# Nanobody design review: the BglG transcriptional antiterminator of Bifidobacterium longum

Target BglG sequence: MTGVIQQLLAVIESTYNIELDEHSVNVGRFITHLRYLFVRIHQHEQLSKEPEAIISSIMSSYAKASKCARLIASLIELRLDTMLTEDEVAYLTLHVARVTDQTNQNRSSDIPDHPRLAHMSQ

Starting nanobody, numbered sequentially along the chain: QVQLVESGGGMVQPGGSLRLSCAASGFTFSFAEMSWVRRAPGKGPEWVSTIDAEIGTTNYADSVKGRFTISRDNAKNTLYLQMNSLKPEDTALYYCAADDLVNNRYHWGQGTQVTVSS

This is the structural model for those sequences.
Amino acid sequence: MTGVIQQLLAVIESTYNIELDEHSVNVGRFITHLRYLFVRIHQHEQLSKEPEAIISSIMSSYAKASKCARLIASLIELRLDTMLTEDEVAYLTLHVARVTDQTNQNRSSDIPDHPRLAHMSQ
Amino acid sequence: QVQLVESGGGMVQPGGSLRLSCAASGFTFSFAEMSWVRRAPGKGPEWVSTIDAEIGTTNYADSVKGRFTISRDNAKNTLYLQMNSLKPEDTALYYCAADDLVNNRYHWGQGTQVTVSS
């Protein structure tokens, strides 16, 4: 795990006063999405933009996560000398919300478990 | 209201091809990680393939690598599975699944039946 990723996880832990389990599925997925974000920055590739109404809805629905994501985004922009788009900050907000959510584990015994860890090892 | 509607299933001979589609509505498709999962008769569910939302990275179960191709069209809110070189063991009910990050929910379709037999 790179030093930048460790710093980003520390921001989340400090903001939420929690300890993230790096062996959990959701933390592993978060790290994978950070690596994909770094790939896009290196390639100078911009994702398709969602309508501003959707972006605004995400940021308002996940107010604490959006504040944390903005801190994380500022660190990424500084360390990688880049600017993140509004879509990228909203996407980061969603991932922060996912990895910090203690109350909404939505898998049921009737729904097949997704082997999310498989894409992390590749 | 969220909907995932699979189509394109049917009967095909071994070695044949089918293309499955999954039409999505009611959630932000472009922010969702999309998957195909299948359930063969008398067996538990088996993950088939996943395509991420960010850079389109695809992953496949070993049993289908090289024969199946997952793709997505965010403009049409549609997920696809191209299935080539079909075998009898590919006979199953194929489900479209969405990991909906915006709502922090996992959504499932009803499934489309694929039957591979002589």
């Amino acid at each position: 795990m790179t030093g930048v990723i460790q710093q980003l996880l520390a921001v989340i832990e400090s903001t939420y006063n929690i300890e993230l389990d790096e062996h959990s599925v959701n933390v592993g997925r978060f790290i994978t999405h950070l690596r994909y974000l770094f790939v896009r920055i290196h390639q100078h590739e911009q994702l398709s933009k969602e309508p501003e109404a959707i972006i605004s809805s995400i940021m308002s629905s996940y107010a604490k996560a959006s504040k944390c994501a903005r801190l994380i985004a500022s660190l990424i922009e500084l360390r990688l000398d880049t600017m993140l788009t509004e879509d990228e900050v909203a996407y980061l907000t969603l991932h922060v919300a996912r990895v910090t959510d203690q109350t909404n584990q939505n898998r049921s015994s009737d729904i097949p478990d997704h082997p999310r860890l498989a894409h992390m090892s590749q | 209201q969220v909907q995932l509607v699979e189509s394109g299933g049917g009967m095909v001979q071994p070695g044949g091809s089918l293309r499955l589609s999954c039409a999505a509505s009611g959630f932000t498709f472009s922010f969702a990680e999309m998957s195909w999962v299948r359930r063969a008769p008398g067996k538990g569910p088996e993950w088939v393939s996943t395509i991420d939302a960010e850079i389109g990275t695809t992953n496949y179960a070993d049993s289908v690598k090289g024969r199946f191709t997952i793709s997505r069209d965010n403009a049409k809110n549609t997920l696809y599975l191209q299935m080539n070189s079909l075998k009898p063991e590919d006979t199953a009910l194929y489900y479209c699944a969405a990991d909906d990050l915006v709502n922090n929910r996992y959504h499932w379709g009803q499934g489309t039946q694929v039957t591979v037999s002589s």

Every structure and binding effect described here is a computational prediction, not a measurement.

## Step 1: Asp52Ala, Ile55Met, Leu101Gln

The Asp52Ala, Ile55Met and Leu101Gln variant loses predicted binding strength against the starting design, which remains the current lead. Originally, CDR2 residues Asp52 and Ile55 rest on target Tyr36, while CDR3 Leu101 sits among target Tyr91, Leu94, His95 and Arg98. Polar glutamine may suit that partly hydrophobic patch poorly, but the variant cannot be placed reliably and no edit is isolated.

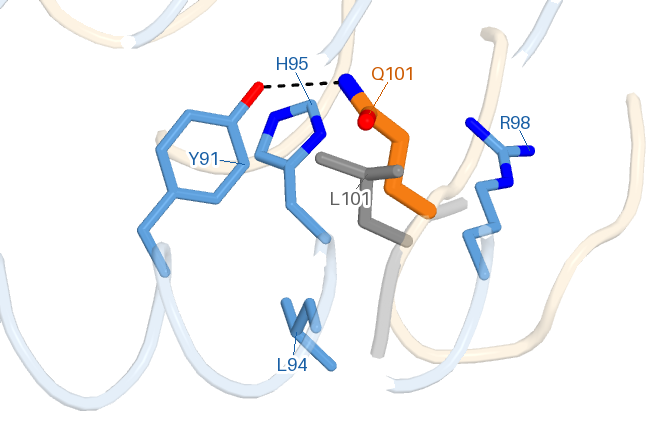
Leu101Gln, old side chain gray and new orange, with target Tyr91, Leu94, His95 and Arg98 in blue. Each close-up shows one of several predicted models, with close polar atoms joined by dashes; the text goes by what most predictions agree on, which may be fewer bonds.

## Step 2: Leu101Val

Leu101Val alone reduces predicted binding relative to the current lead. Valine is still hydrophobic but shorter, so in this setting it may not span the patch from target Tyr91 to Arg98. No dependable pose confirms this.

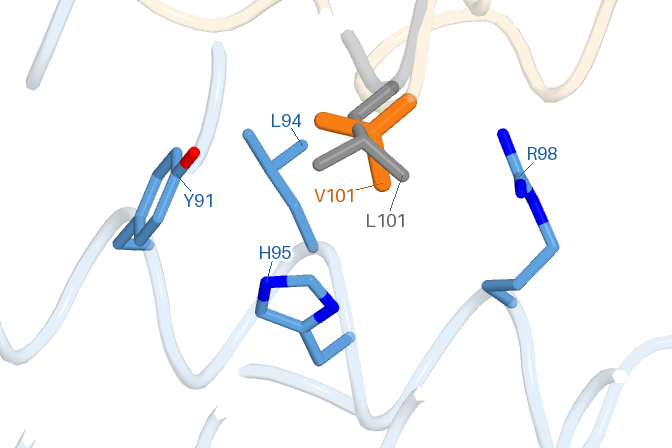
Leu101Val laid onto the earlier design's pose, beside target Tyr91, Leu94, His95 and Arg98.

## Step 3: Thr57Ala, Asp99Glu, Asn104Asp

The model says Thr57Ala, Asp99Glu and Asn104Asp together weaken the interface. In the current lead, CDR2 Thr57 touches target Tyr36. In CDR3, Asp99 forms salt bridges with target Arg29 and Arg98, and Asn104 hydrogen-bonds to target Arg98 and Asp101. A new acid beside target Asp101 could be repelled, though the variant's contacts are uncertain.

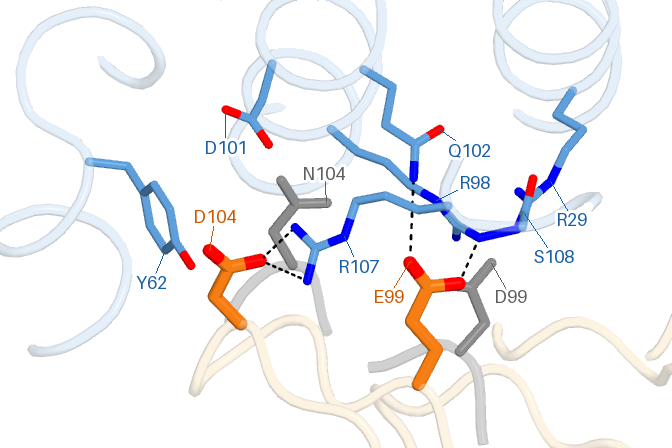
Asn104Asp and Asp99Glu near target Arg29, Arg98 and Asp101.

## Step 4: Thr28Val

The predicted effect of Thr28Val on binding is favorable, and the variant becomes the current lead. This CDR1 threonine only grazes target Glu50 and Ile54, whereas valine settles against Ile54 as the pose shifts. Exchanging a hydroxyl for a methyl plausibly suits that nonpolar neighbor.

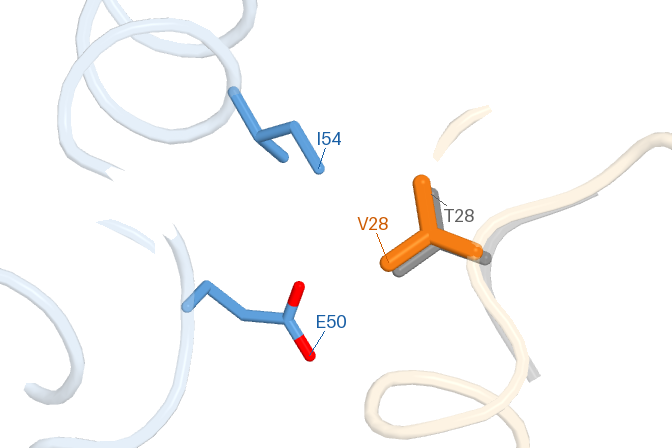
Thr28Val beside target Glu50 and Ile54.

## Step 5: Asp52Glu, Tyr106Met

With Asp52Glu and Tyr106Met, the modelled association deteriorates sharply. The current lead sets Asp52 against target Tyr36 and CDR3 Tyr106 against target Ile111. The longer acid or the missing ring could disturb this packing, but no reliable structure emerges.

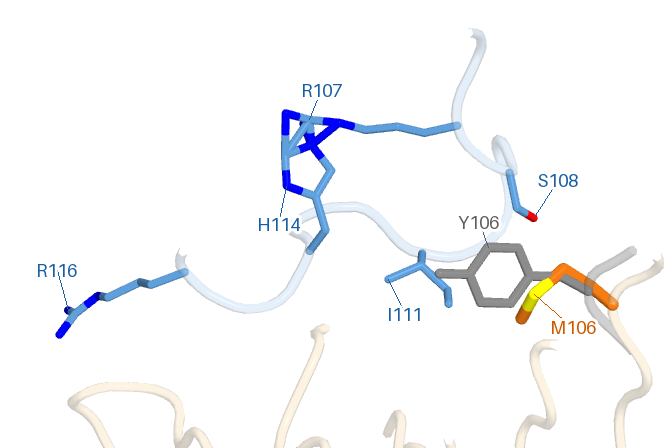
Tyr106Met near target Arg107, Ile111 and His114.

## Step 6: Thr57Ala, Leu101Ser

The predicted interaction of the Thr57Ala and Leu101Ser variant is far weaker than the current lead's. The edits shorten side chains that touch target Tyr36 and the patch around target Leu94, respectively. Lost nonpolar contact is a reasonable guess, with the new pose unresolved.

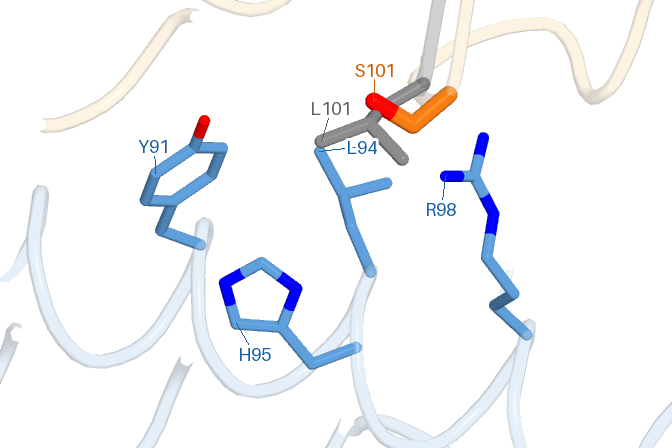
Leu101Ser with target Tyr91, Leu94, His95 and Arg98.

## Step 7: Phe31Ile, Glu33Asp, Asp99Phe

Phe31Ile, Glu33Asp and Asp99Phe together greatly reduce predicted binding. In the current lead, CDR1 Phe31 occupies a pocket lined by target Glu50, Ile55, Ile58, Ala90, Tyr91 and Leu94. Binder Glu33 and Asp99 pair with target Arg29 and Arg98, respectively. The edits put both packing and charge pairing at risk, and the variant finds no convincing placement.

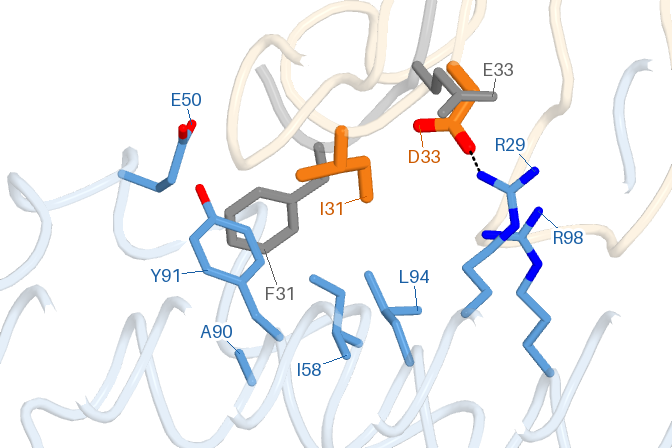
Phe31Ile and Glu33Asp near target Arg29, Ile58, Tyr91 and Leu94.

## Step 8: Ser30Trp, Ala53Tyr, Glu54Tyr

The model says Ser30Trp, Ala53Tyr and Glu54Tyr weaken the interface severely. Beforehand, CDR1 Ser30 hydrogen-bonds to target Glu50. In CDR2, Ala53 brushes target Tyr91, and Glu54 makes a hydrogen bond to target His33 and a salt bridge with Arg40. Bulky aromatics may crowd the site and displace these polar interactions, although their positions are uncertain.

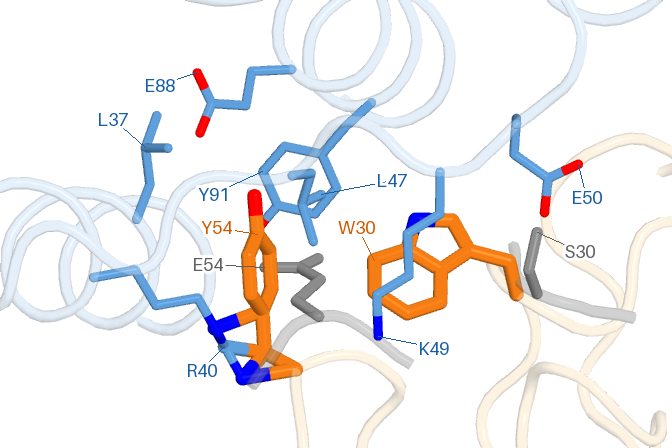
Glu54Tyr and Ser30Trp near target Arg40, Glu50 and Tyr91.

## Step 9: Thr57Ser

The computed effect of Thr57Ser on binding is detrimental. Serine retains the contact with target Tyr36 and adds a hydrogen bond to it as the pose shifts. These contacts do not explain the loss.

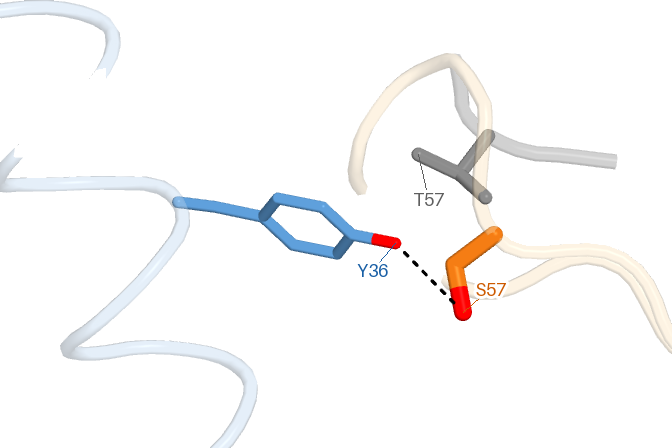
Thr57Ser beside target Tyr36.

## Step 10: Ile55Gly, Leu101Val, Arg105Glu

With Ile55Gly, Leu101Val and Arg105Glu, the modelled association improves, and all three enter the current lead. Gly55 gives up target Tyr36, and Val101 loses target Tyr91 while keeping Leu94, His95 and Arg98. CDR3 Glu105 may ease repulsion from target Arg107, though they hardly meet.

The pose shifts, so that binder Phe31 gains target Leu47 and Asp87, and binder Glu33 hydrogen-bonds to target Tyr36, while salt bridges to target Arg29 and Arg40 disappear. Since Leu101Val alone is unfavorable in step 2, the gain probably depends on its new context.

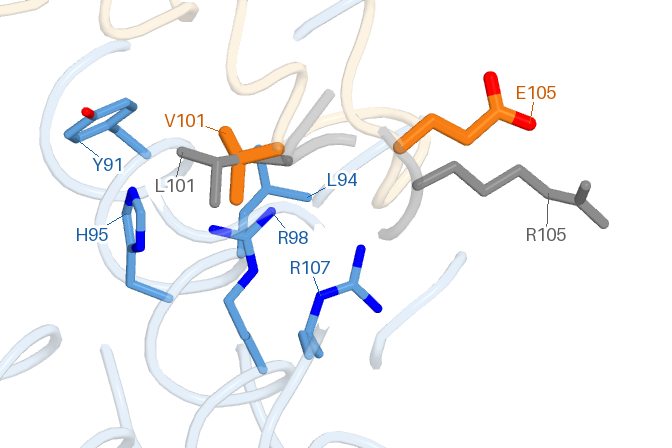
Leu101Val and Arg105Glu with target Leu94, His95, Arg98 and Arg107.

## Step 11: Phe31Asn

The Phe31Asn variant loses a great deal of predicted binding strength against the current lead. The phenyl ring contacts target Leu47, Glu50, Ile58, Asp87, Ala90, Tyr91 and Leu94. Small, polar asparagine probably cannot fill this largely hydrophobic pocket, and no trustworthy pose results.

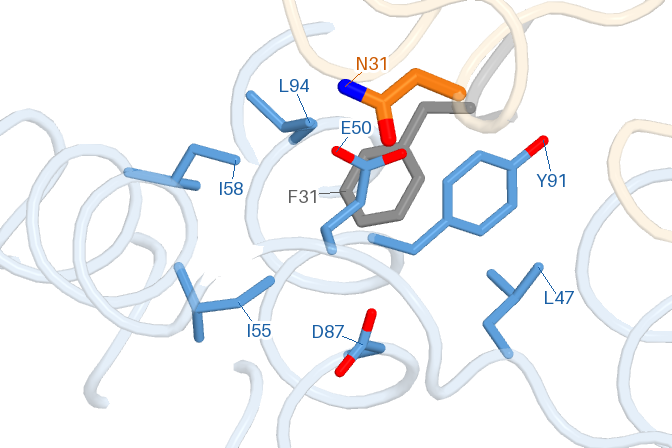
Phe31Asn laid onto the earlier design's pose, among target Leu47, Ile58, Tyr91 and Leu94.

## Step 12: Thr57Ala, Val101Ser, Glu105Arg

Thr57Ala, Val101Ser and Glu105Arg sharply reduce predicted binding. They trim the side chain on target Tyr36, replace a hydrophobic partner of target Leu94 with a polar one, and restore positive charge near target Arg107. The pose is uncertain. As in step 6, Ala57 and Ser101 arrive together in the binder, so neither can be blamed alone.

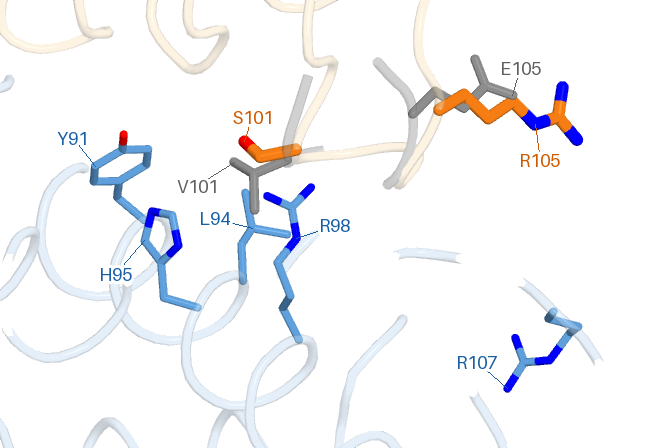
Val101Ser and Glu105Arg near target Leu94, His95, Arg98 and Arg107.

## Step 13: Phe31Ile

The model says Phe31Ile alone greatly weakens the interface. Isoleucine preserves hydrophobicity, yet the variant cannot be positioned with confidence. Together with step 11, this suggests that the pocket beside target Tyr91 and Leu94 needs the size and flat shape of the ring.

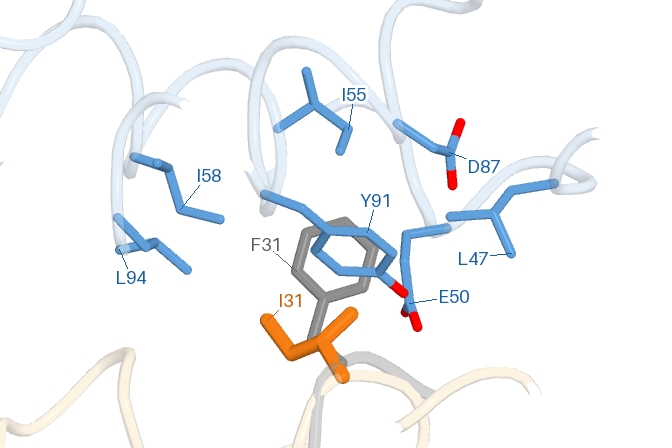
Phe31Ile among target Leu47, Ile58, Tyr91 and Leu94.

## Step 14: Glu54His, Thr57Ser

The predicted effect of Glu54His with Thr57Ser is favorable, and both are carried forward. Binder Glu54 by now pairs with target Lys49 but lies close to the like-charged target Glu45. Histidine gives up that salt bridge and hydrogen-bonds to Glu45, still touching target Arg40. Ser57 stays on target Tyr36.

Elsewhere, binder Glu33 regains target Arg29 and binder Tyr106 leaves target Ile111. Relief of repulsion is a plausible reason for the gain, given that Thr57Ser alone is unfavorable in step 9, but Glu54His is not tested separately.

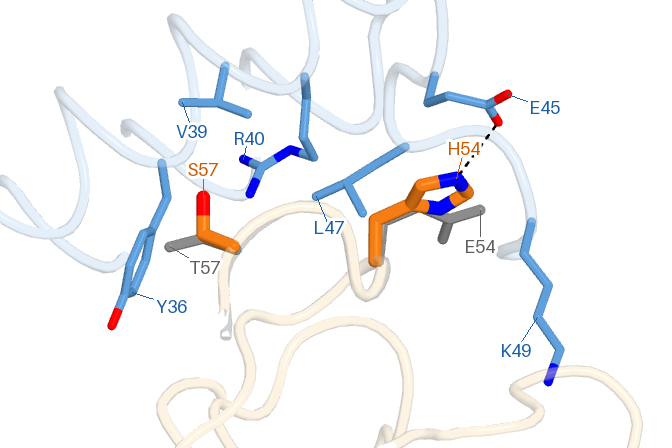
Glu54His and Thr57Ser with target Tyr36, Arg40, Glu45 and Lys49.

## Step 15: Ala53Gly

With Ala53Gly, the modelled association improves, and the edit joins the current lead. Alanine only skims target Leu47, and glycine makes no lasting contact. The contacts leave the gain unexplained, though extra backbone freedom may help CDR2 settle.

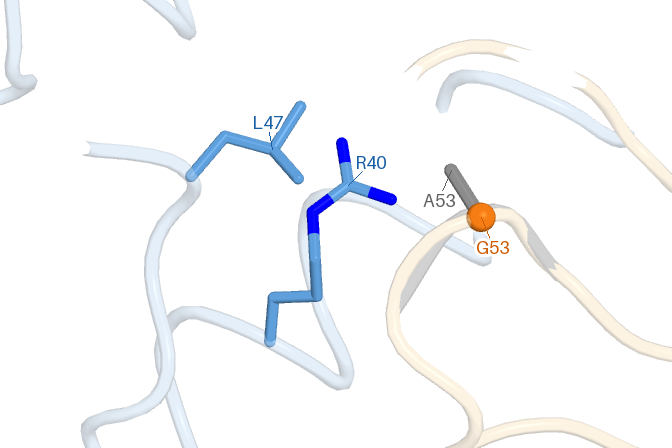
Ala53Gly near target Arg40 and Leu47.

## Step 16: Glu33Leu, Val101Ile, Tyr106Asp

The predicted interaction of the Glu33Leu, Val101Ile and Tyr106Asp variant is far weaker than the current lead's. Leu33 loses glutamate's packing against target His33 and Tyr36, along with the Tyr36 hydrogen bond. Ile101 adds target Tyr91, and Asp106 trades target Ile111 for salt bridges with Arg29 and Arg107. The pose shifts, drawing binder Phe31 away from target Leu47 and Asp87 and toward Ile58. The new contacts apparently fail to offset the losses.

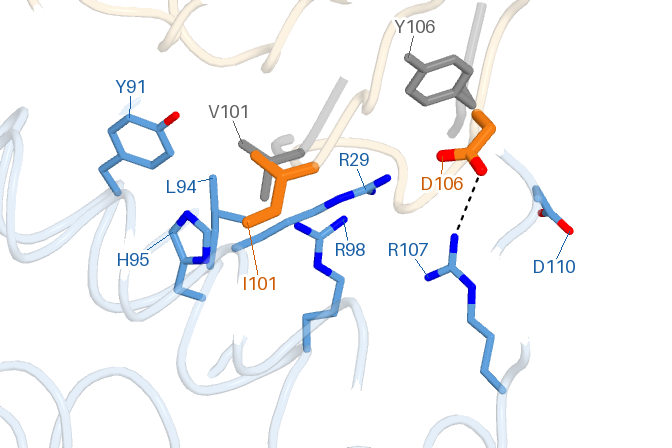
Tyr106Asp and Val101Ile with target Arg29, Tyr91, Leu94 and Arg107.

## Step 17: Gly56Asn

Gly56Asn reduces predicted binding relative to the current lead. This CDR2 glycine lies at the edge of target Val39 and Gln43, whereas asparagine meets target Arg40 and hydrogen-bonds to Gln43 and Glu45. The pose shifts, and binder His54 loses its own bond to target Glu45. Competition for that partner, or reduced loop flexibility, may outweigh the added contacts.

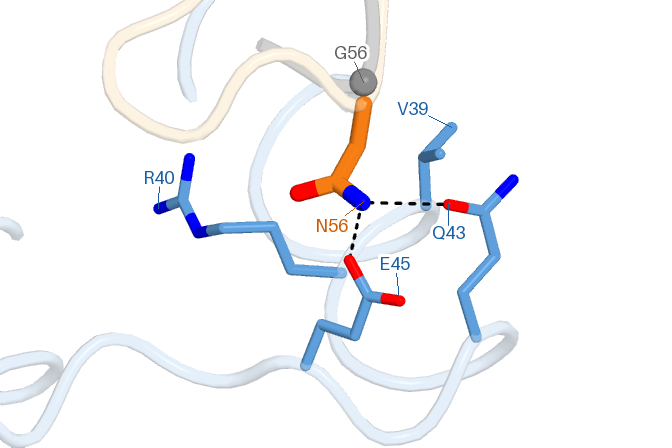
Gly56Asn beside target Val39, Arg40, Gln43 and Glu45.

## The resulting design

The best design comes from step 15 and carries Thr28Val, Ala53Gly, Glu54His, Ile55Gly, Thr57Ser, Leu101Val and Arg105Glu. It is predicted to bind far better than the start, with a confidently modelled interface.

Final sequence: QVQLVESGGGMVQPGGSLRLSCAASGFVFSFAEMSWVRRAPGKGPEWVSTIDGHGGSTNYADSVKGRFTISRDNAKNTLYLQMNSLKPEDTALYYCAADDVVNNEYHWGQGTQVTVSS

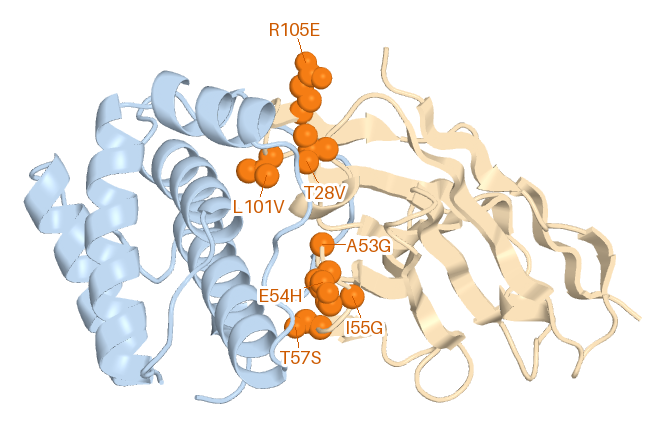
The final complex, target pale blue and binder pale orange, with side chains that differ from the start as orange spheres.

## What this target wants from a binder

The predictions most clearly favor phenylalanine at binder position 31, in the pocket around target Leu47, Ala90, Tyr91 and Leu94. They also favor a hydrophobic residue at 101 against target Leu94, His95 and Arg98, with the preferred size depending on context, and valine over threonine at 28.

The favored design surrounds this core with polar partners: binder Ser30 for target Glu50, Glu33 for target Tyr36, Asp52 for target Arg40, His54 for target Glu45, and Asp99 and Asn104 for target Arg98. Binder Tyr106 and framework Val37 and Trp47 supply nonpolar surface for target Ile111. Most of these positions are not tested individually.

In CDR2, the predictions favor glycine at 53 and 56, while Gly55 and Ser57 succeed only alongside other edits. They disfavor isoleucine or asparagine at 31, and the combinations containing a polar residue at 101, alanine at 57, or aromatics at 30, 53 and 54. Added hydrogen bonds or salt bridges do not ensure better predicted binding when the pose shifts with them.